# Mutating a minibinder against an ABC transporter ATP-binding protein

The target was an ABC transporter ATP-binding protein from Halobacteria.

Target sequence: MSGDSILEIESIRKEYGSLVAVDDVSFDVERGQILGLIGPNGAGKSTLFDLITGVQTPDGGTVNYDGQDITGNSLERNVELGLVRTFQQTRVLGQMTVRENLLVASQLSDQPRERADELLDVIELTEKSDILAEGLSFGQQKLISISQALMLDPEIILLDEPLAGVNPTMENKILDLIHEMHDEGTTFVFVEHDMDVIMSECEDIVVMNSGRLLTRGPPKQIQNDDRVIEAYFGGEGA

Starting binder: MARKSKTFKELLEKILSLTEEGENDETMEEIIEEIKKYSKGALWAFVNFVAEHDDEYLQAVLRAYVKERA

Modelled complex:
């Protein structure tokens, strides 16, 4: 395992009144990695993404991105540094074309039209490039929203439940997009609550429970860890 | 020494102020010129805001912005 970390999370903490939503979480993400981040609902996953990306400010700890302390940076500043996230809710610009949806986020990119056409080819929507995005299915709109984020040329992208609510065919297309961009060098952190998808797609997995890092390891180790099974199922029926 | 930069909030407040003067071609041109002063991060946040609210006029503005830059 190389020591080339793009993201280093050190003792990150976030409180909301008496609730400690993220409690002393530490881990790193290696450049070029596809890291899975899993845990039951309420484990702190979305809060952690908010803290890393600057949507929320941590109450303690640090976030280092590519050797730079970004703790407390705004979301906007982190996007400029190449740290981009998606959100759980999929929204596209329905009254703009599919191509226009990709181009709108591409401020001053070299040859943004060529890049948009490349992404449209990867997601197999080239023939729909000039229709309004409201004409796309829900799964196709998910592909477009992820592609919009990719038009920002991120070094690392944090995907917040990208497979939620899509059918298996669209799941495969979203995963194909992730793999194509990963082959180009993009680093991914992939948040899902569905363990099966994460186990098949990620080589390394961080598990959160009750605001804490429970364990980290490859899929087979995580799959067989009684602590992980208990966190999802309450200790019975495992 | 934080460098002062134009934020998404500042962009949105300016745009909403301009649209109070009327949703027309002249206002659209003013909004497009304002957008050009902001970082890609602020624009990204604005795009997500427009998509979330499904605003017809602001989508027309973004279409004109894209056409001008393409």
């Amino acid at each position: 395992m190389s020591g080339d970390s793009i993201l280093e999370i050190e003792s990150i903490r976030k409180e909301y009144g008496s609730l400690v939503a993220v409690d002393d979480v530490s881990f790193d993400v290696e450049r070029g990695q596809i890291l899975g981040l899993i845990g039951p609902n309420g484990a702190g996953k979305s809060t952690l993404f908010d803290l890393i990306t600057g949507v929320q400010t941590p109450d303690g700890g640090t976030v280092n991105y590519d050797g730079q302390d970004i703790t407390g940076n705004s979301l906007e500043r982190n996007v400029e540094l190449g740290l981009v996230r998606t959100f759980q809710q999929t929204r596209v610009l329905g009254q703009m074309t599919v191509r226009e949806n990709l181009l709108v986020a591409s401020q001053l990119s070299d040859q943004p039209r060529e890049r948009a056409d490349e992404l449209l080819d990867v997601i197999e929507l080239t023939e729909k490039s000039d229709i309004l995005a409201e004409g796309l299915s829900f799964g196709q709109q998910k592909l477009i929203s992820i592609s919009q984020a990719l038009m920002l040329d991120p070094e690392i992208i944090l995907l917040d439940e990208p497979l939620a609510g899509v059918n298996p065919t669209m799941e495969n297309k979203i995963l194909d997009l992730i793999h194509e961009m990963h082959d180009e060098g993009t680093t991914f952190v992939f948040v899902e609550h569905d363990m099966d998808v994460i186990m098949s797609e990620c080589e390394d997995i961080v598990v959160m429970n009750s605001g804490r890092l429970l364990t980290r390891g490859p899929p087979k180790q995580i799959q067989n860890d009684d602590r992980v099974i208990e966190a999802y199922f309450g200790g019975e029926g495992a | 020494m934080a460098r002062k930069s134009k934020t998404f909030k500042e962009l949105l407040e300016k745009i909403l102020s301009l649209t109070e003067e009327g949703e027309n071609d002249e206002t659209m041109e003013e909004i497009i010129e304002e957008i050009k002063k902001y970082s890609k991060g602020a624009l990204w946040a604005f795009v997500n805001f427009v998509a979330e609210h499904d605003d017809e006029y602001l989508q027309a503005v973004l279409r004109a912005y894209v056409k001008e830059r393409a």

All structures and effects on binding described here were computed, not measured.

## Step 1: Phe8→Arg/Lys40→Tyr/Val47→Trp/Glu56→His

These mutations were predicted to be very damaging. Binder Arg8 gained a salt bridge to target Glu76, and Tyr40 and Trp47 touched more of the target, but binder Trp44 lost its packing against target Ala105 and Gln148. Bulky Trp47, one helical turn away, may have crowded it. The starting sequence remained the working design.

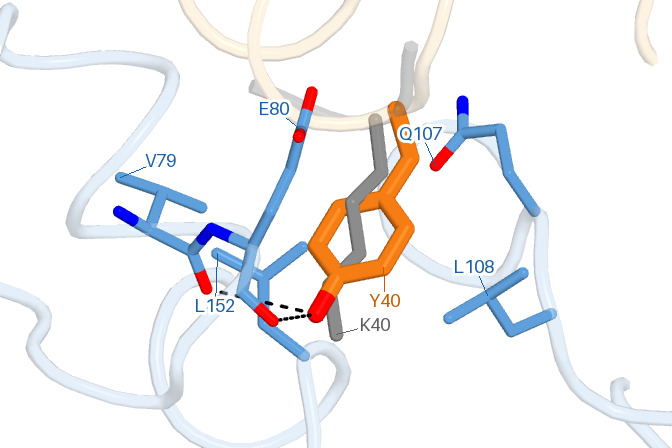
Lys40→Tyr (old side chain gray, new orange) beside target Val79, Glu80, Gln107, Leu108 and Leu152 (blue). Dashes in these pictures mark polar contacts in a single prediction; the text goes by what most predictions agree on, which may be fewer bonds.

## Step 2: Lys36→Arg/Lys40→Leu/Val66→Ala/Arg69→Met

By the model, this variant was far less likely to bind. Binder Leu40 lacked lysine's hydrogen bond to the target's Leu152 backbone, and the shorter Ala66 no longer reached target Leu103. Lost hydrophobic packing may have contributed, though no mutation was tested alone.

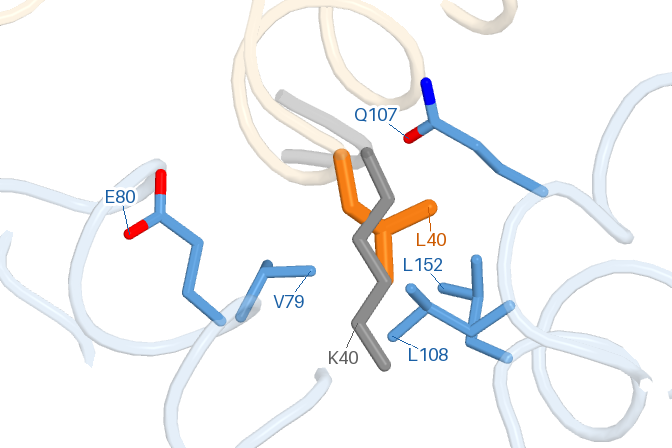
Lys40→Leu with target Val79, Glu80, Gln107, Leu108 and Leu152.

## Step 3: Lys4→Arg/Ser5→Asp/Trp44→Tyr/Val47→Ile

This set was expected to enhance affinity and became the working design. In the binder's third helix, Tyr44 kept tryptophan's contacts with target Ala149 and Leu152, reached Val84 and hydrogen-bonded to the Arg85 backbone. Binder Ile47, one carbon larger than valine, added target Leu93 and Ala105 to its Val104 contact. Asp5, in a binder loop, formed a salt bridge with target Arg77. Any of these could have contributed.

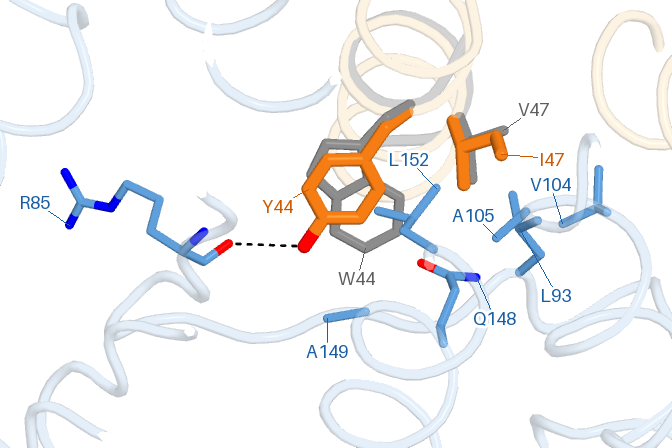
Trp44→Tyr/Val47→Ile among target Arg85, Leu93, Val104, Ala105, Ala149 and Leu152.

## Step 4: Tyr44→Leu/Ile47→Arg/Glu52→Asp/Lys67→His

The combination was expected to hurt badly. Binder Leu44 could not hydrogen-bond to target Arg85, and Arg47 placed a charge against hydrophobic target Leu93 and Val104. Those costs apparently outweighed a new salt bridge from binder Asp52 to target Arg91 and a hydrogen bond from His67 to target Glu100.

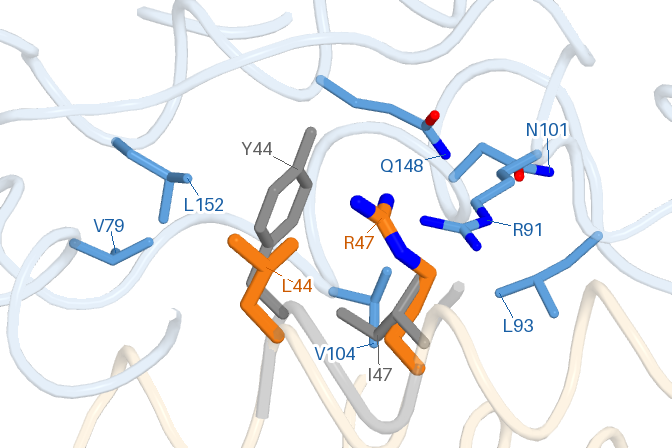
Tyr44→Leu/Ile47→Arg with target Val79, Leu93, Val104, Gln148 and Leu152.

## Step 5: Ala2→Pro/Ala42→Asp/Ile47→Asp/Asp54→Glu

These changes were predicted to be severely harmful. No reliable bound arrangement emerged, so any explanation is tentative. In the earlier orientation, binder Asp47 would bury a charge in the target's hydrophobic patch, and Asp42 might be repelled by target Glu76.

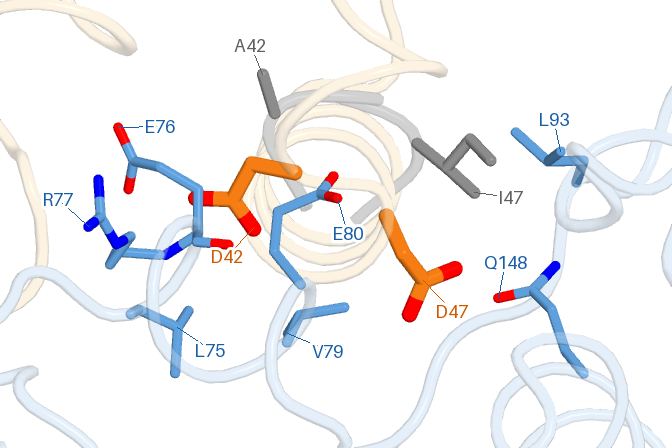
Ala42→Asp/Ile47→Asp laid onto the earlier design's pose, with target Glu76, Glu80, Leu93 and Gln148.

## Step 6: Asp5→Gln/Arg63→Met

The pair was expected to reduce affinity. Met63, in the binder's fourth helix, still lay against target Met96 but lost arginine's salt bridge to Glu100. Binder Gln5 likewise gave up the bridge to target Arg77. Either loss could explain the decline.

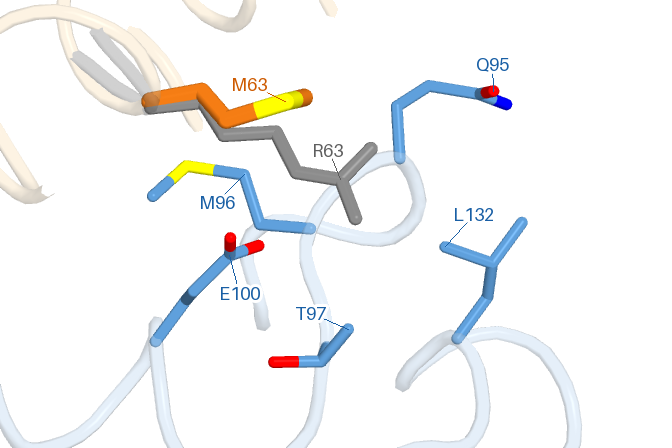
Arg63→Met near target Gln95, Met96 and Glu100.

## Step 7: Ala2→Gln/Arg63→Ile

The model rated this variant less likely to bind. Binder Ile63 kept target Met96 and lost Glu100, while position 2 had no stable contact before or after. With binder Asp5 retained this time, the result pointed more directly to the missing Glu100 salt bridge.

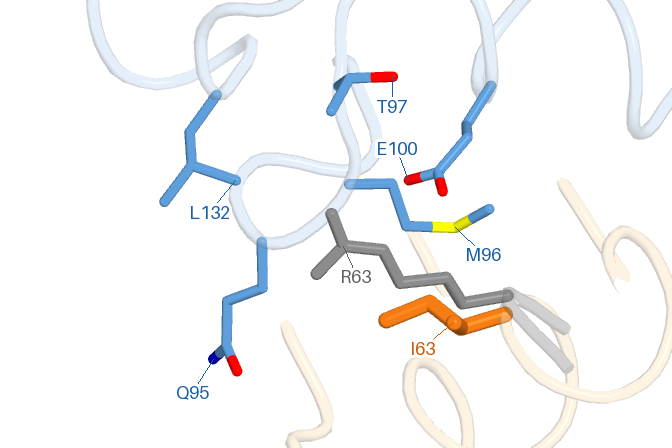
Arg63→Ile near target Gln95, Met96 and Glu100.

## Step 8: Leu43→Met/Arg69→Ile

Together these were predicted to be tolerated, with no gain, and were not kept. Binder Met43 only grazed target Gln107, against which leucine had packed. Binder Ile69 lost arginine's hydrogen bonds to the target backbone at Ser106 and Gln107, suggesting that these loop contacts added little.

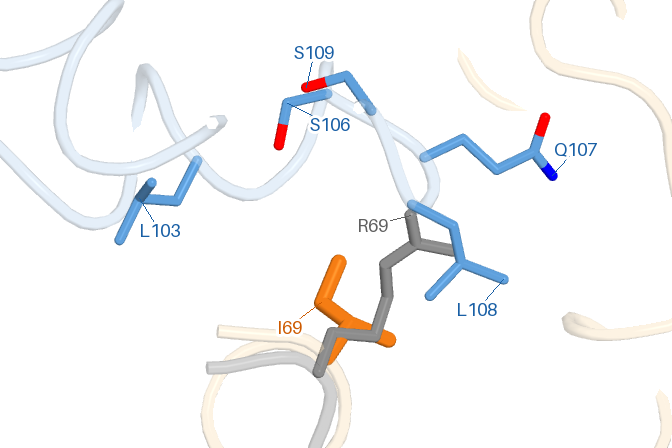
Arg69→Ile beside target Leu103, Ser106 and Gln107.

## Step 9: Ala51→Gly/Glu52→Phe

This pair was expected neither to help nor to hurt, and the working design stood. Without alanine's methyl group, binder Gly51 only brushed target Arg91, Val92 and Leu93. New packing of binder Phe52 against target Gln89, and of Asn48 against target Phe87, may have compensated.

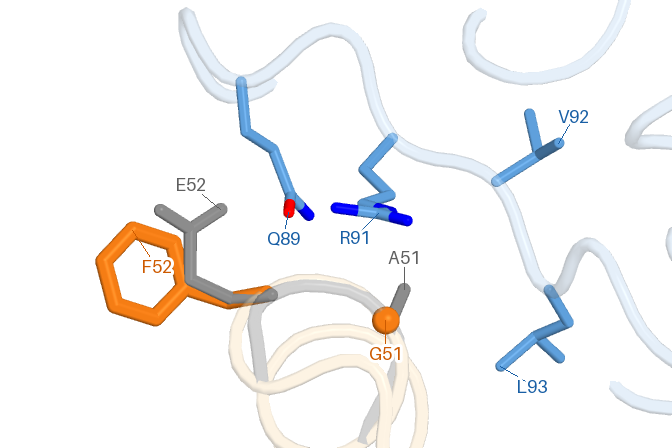
Ala51→Gly/Glu52→Phe with target Gln89, Arg91, Val92 and Leu93.

## Step 10: Asp5→Glu/Leu43→Val/Tyr44→Leu/Glu52→Arg

The prediction for this set was harmful. Binder Leu44 retained only target Leu152 among tyrosine's partners, and Ile47 lost target Ala105. Binder Glu5 sat near the like-charged target Glu80 instead of pairing with Arg77. Both looser packing and repulsion were plausible causes.

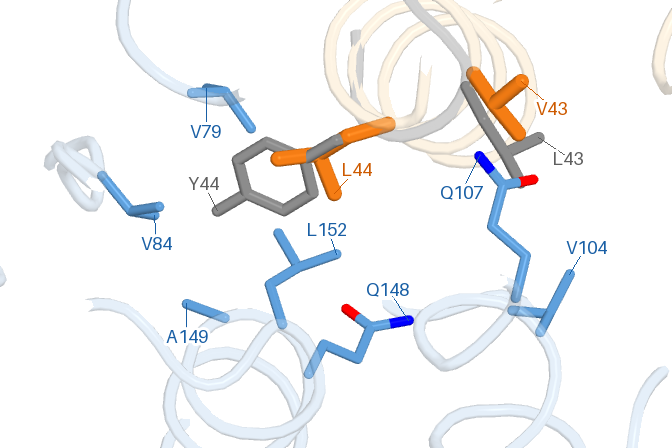
Leu43→Val/Tyr44→Leu among target Val84, Gln107, Ala149 and Leu152.

## Step 11: Lys40→Pro/Asn48→Leu

These mutations were predicted to be harmless but no better, and were left behind. Binder Pro40 rested against target Gln107 and Leu108, giving up hydrogen bonds to Glu80 and Leu152, while binder Leu48 made fuller contact with target Phe87. Lysine thus seemed replaceable, and its loss alone was unlikely to explain steps 1 and 2.

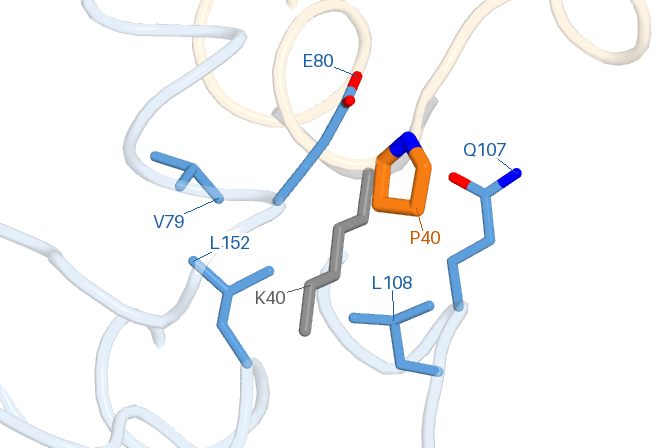
Lys40→Pro with target Glu80, Gln107, Leu108 and Leu152.

## Step 12: Lys40→Ala/Ala45→Leu

Predicted to be advantageous, this pair joined the working design. Binder Ala45 had made no lasting contact, whereas Leu45 reached target Leu75, Glu76 and Phe87, probably burying more hydrophobic surface. Binder Ala40 fitted against target Gln107 and Leu108, its backbone hydrogen-bonding to Glu80 and Gln107, although binder Ser39 and Gly41 lost their bonds to target Glu80. The two mutations' contributions could not be separated.

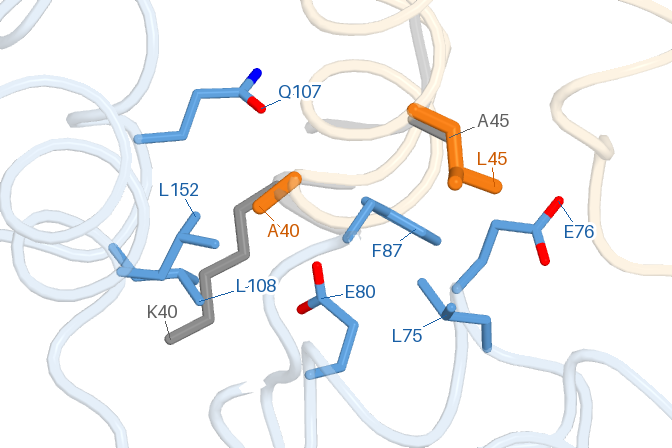
Lys40→Ala/Ala45→Leu with target Leu75, Glu76, Glu80, Phe87, Gln107 and Leu108.

## Step 13: Ala42→Ser/Asn48→Thr/Leu62→Gln/Ala70→Leu

Affinity was expected to fall sharply with these mutations. Binder Leu62 had nestled against target Leu93, Met96 and Val104; Gln62 lost Val104 and brought a polar amide to that hydrophobic patch, a likely cost. Binder Thr48 also loosened contact with target Phe87, and Tyr44 lost target Val84.

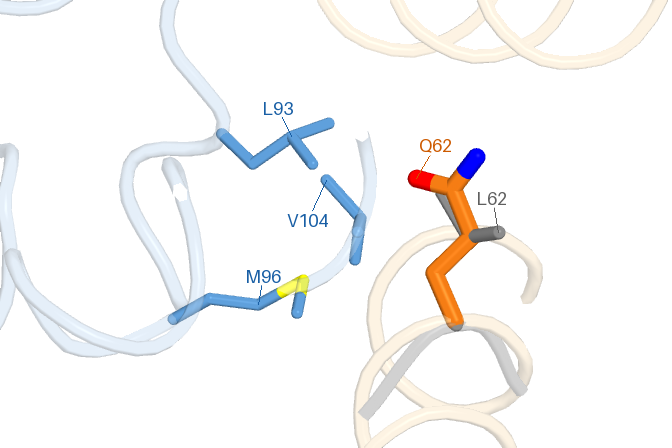
Leu62→Gln with target Leu93, Met96 and Val104.

## Step 14: Tyr44→Phe/Asn48→Gln/Arg63→Lys/Arg69→Leu

This set was predicted to be tolerated, without displacing the working design. Binder Lys63 preserved the salt bridge to target Glu100. Binder Phe44 kept a ring against target Ala149 and Leu152 but lost the Arg85 hydrogen bond. Either the ring mattered more than the hydroxyl, or binder Gln48's new hydrogen bond to target Gln148 may have offset the loss.

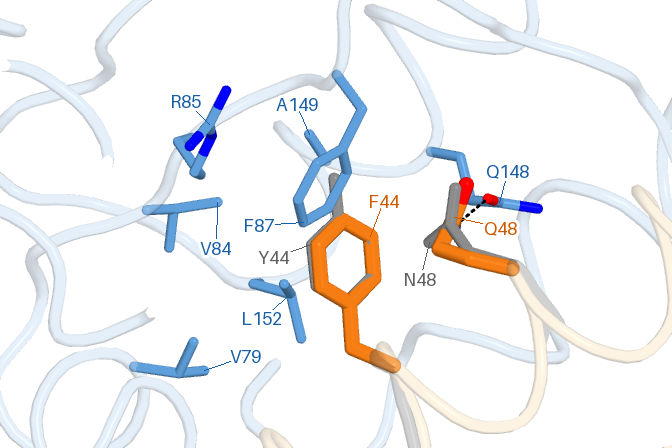
Tyr44→Phe/Asn48→Gln among target Arg85, Phe87, Gln148, Ala149 and Leu152.

## Step 15: Lys9→Gln/Leu43→Ile/Arg69→Leu/Ala70→Gln

By the model, this variant was about as likely to bind as the working design, and it was not adopted. Binder Ile43 maintained contact with target Gln107, while Leu69 largely lost it. Binder Gln70 gained a hydrogen bond to target Arg113. These effects were presumably small or offsetting.

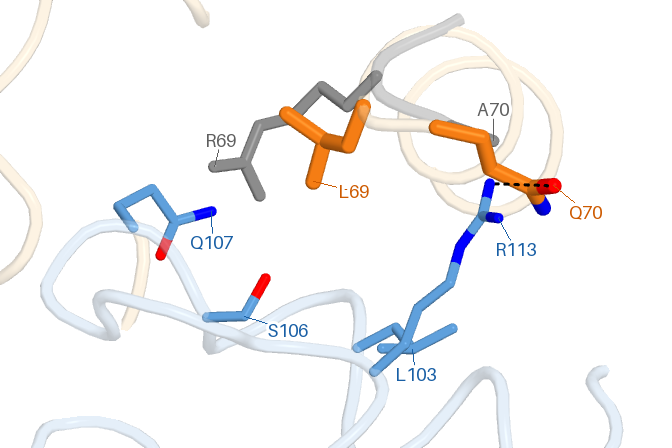
Arg69→Leu/Ala70→Gln beside target Leu103, Ser106, Gln107 and Arg113.

## The final design

The best design came from step 12 and carried Lys4→Arg/Ser5→Asp/Lys40→Ala/Trp44→Tyr/Ala45→Leu/Val47→Ile. By the model, it was more likely to bind than the starting design, and its interface was confidently predicted.

Final binder: MARRDKTFKELLEKILSLTEEGENDETMEEIIEEIKKYSAGALYLFINFVAEHDDEYLQAVLRAYVKERA

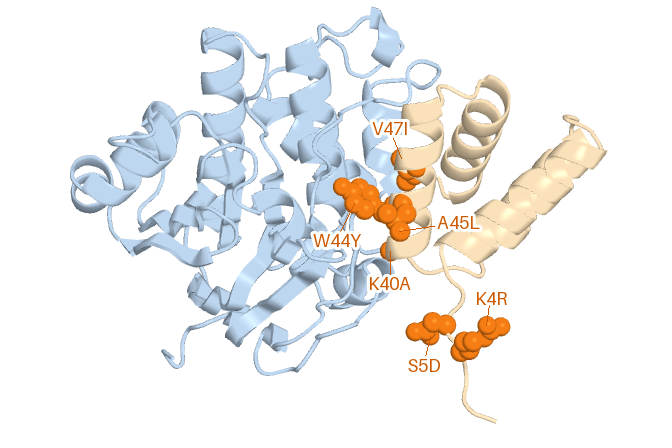
The whole final complex, with the target pale blue, the binder pale orange and side chains that differ from the start as orange spheres.

## What the predictions favor

The binder's third and fourth helices carried most of the modelled interface. The predictions favor medium-sized hydrophobic side chains at binder positions 47 and 62, facing target Leu93 and Val104, and valine at 66, facing target Leu103 and Val104. They also favor an aromatic ring at binder 44 against target Ala149 and Leu152, and arginine or lysine at 63 to pair with target Glu100. Binder Ala40 and Leu45 were favored as a pair, and Asp5 may help through target Arg77. Binder positions 43 and 69 appeared more permissive.

The predictions argue against charge or great bulk at binder 47, leucine at 44, glutamine at 62, an uncharged residue at 63 and alanine at 66, and possibly tyrosine or leucine at 40. Because every step combined mutations, each single-position preference remains an inference.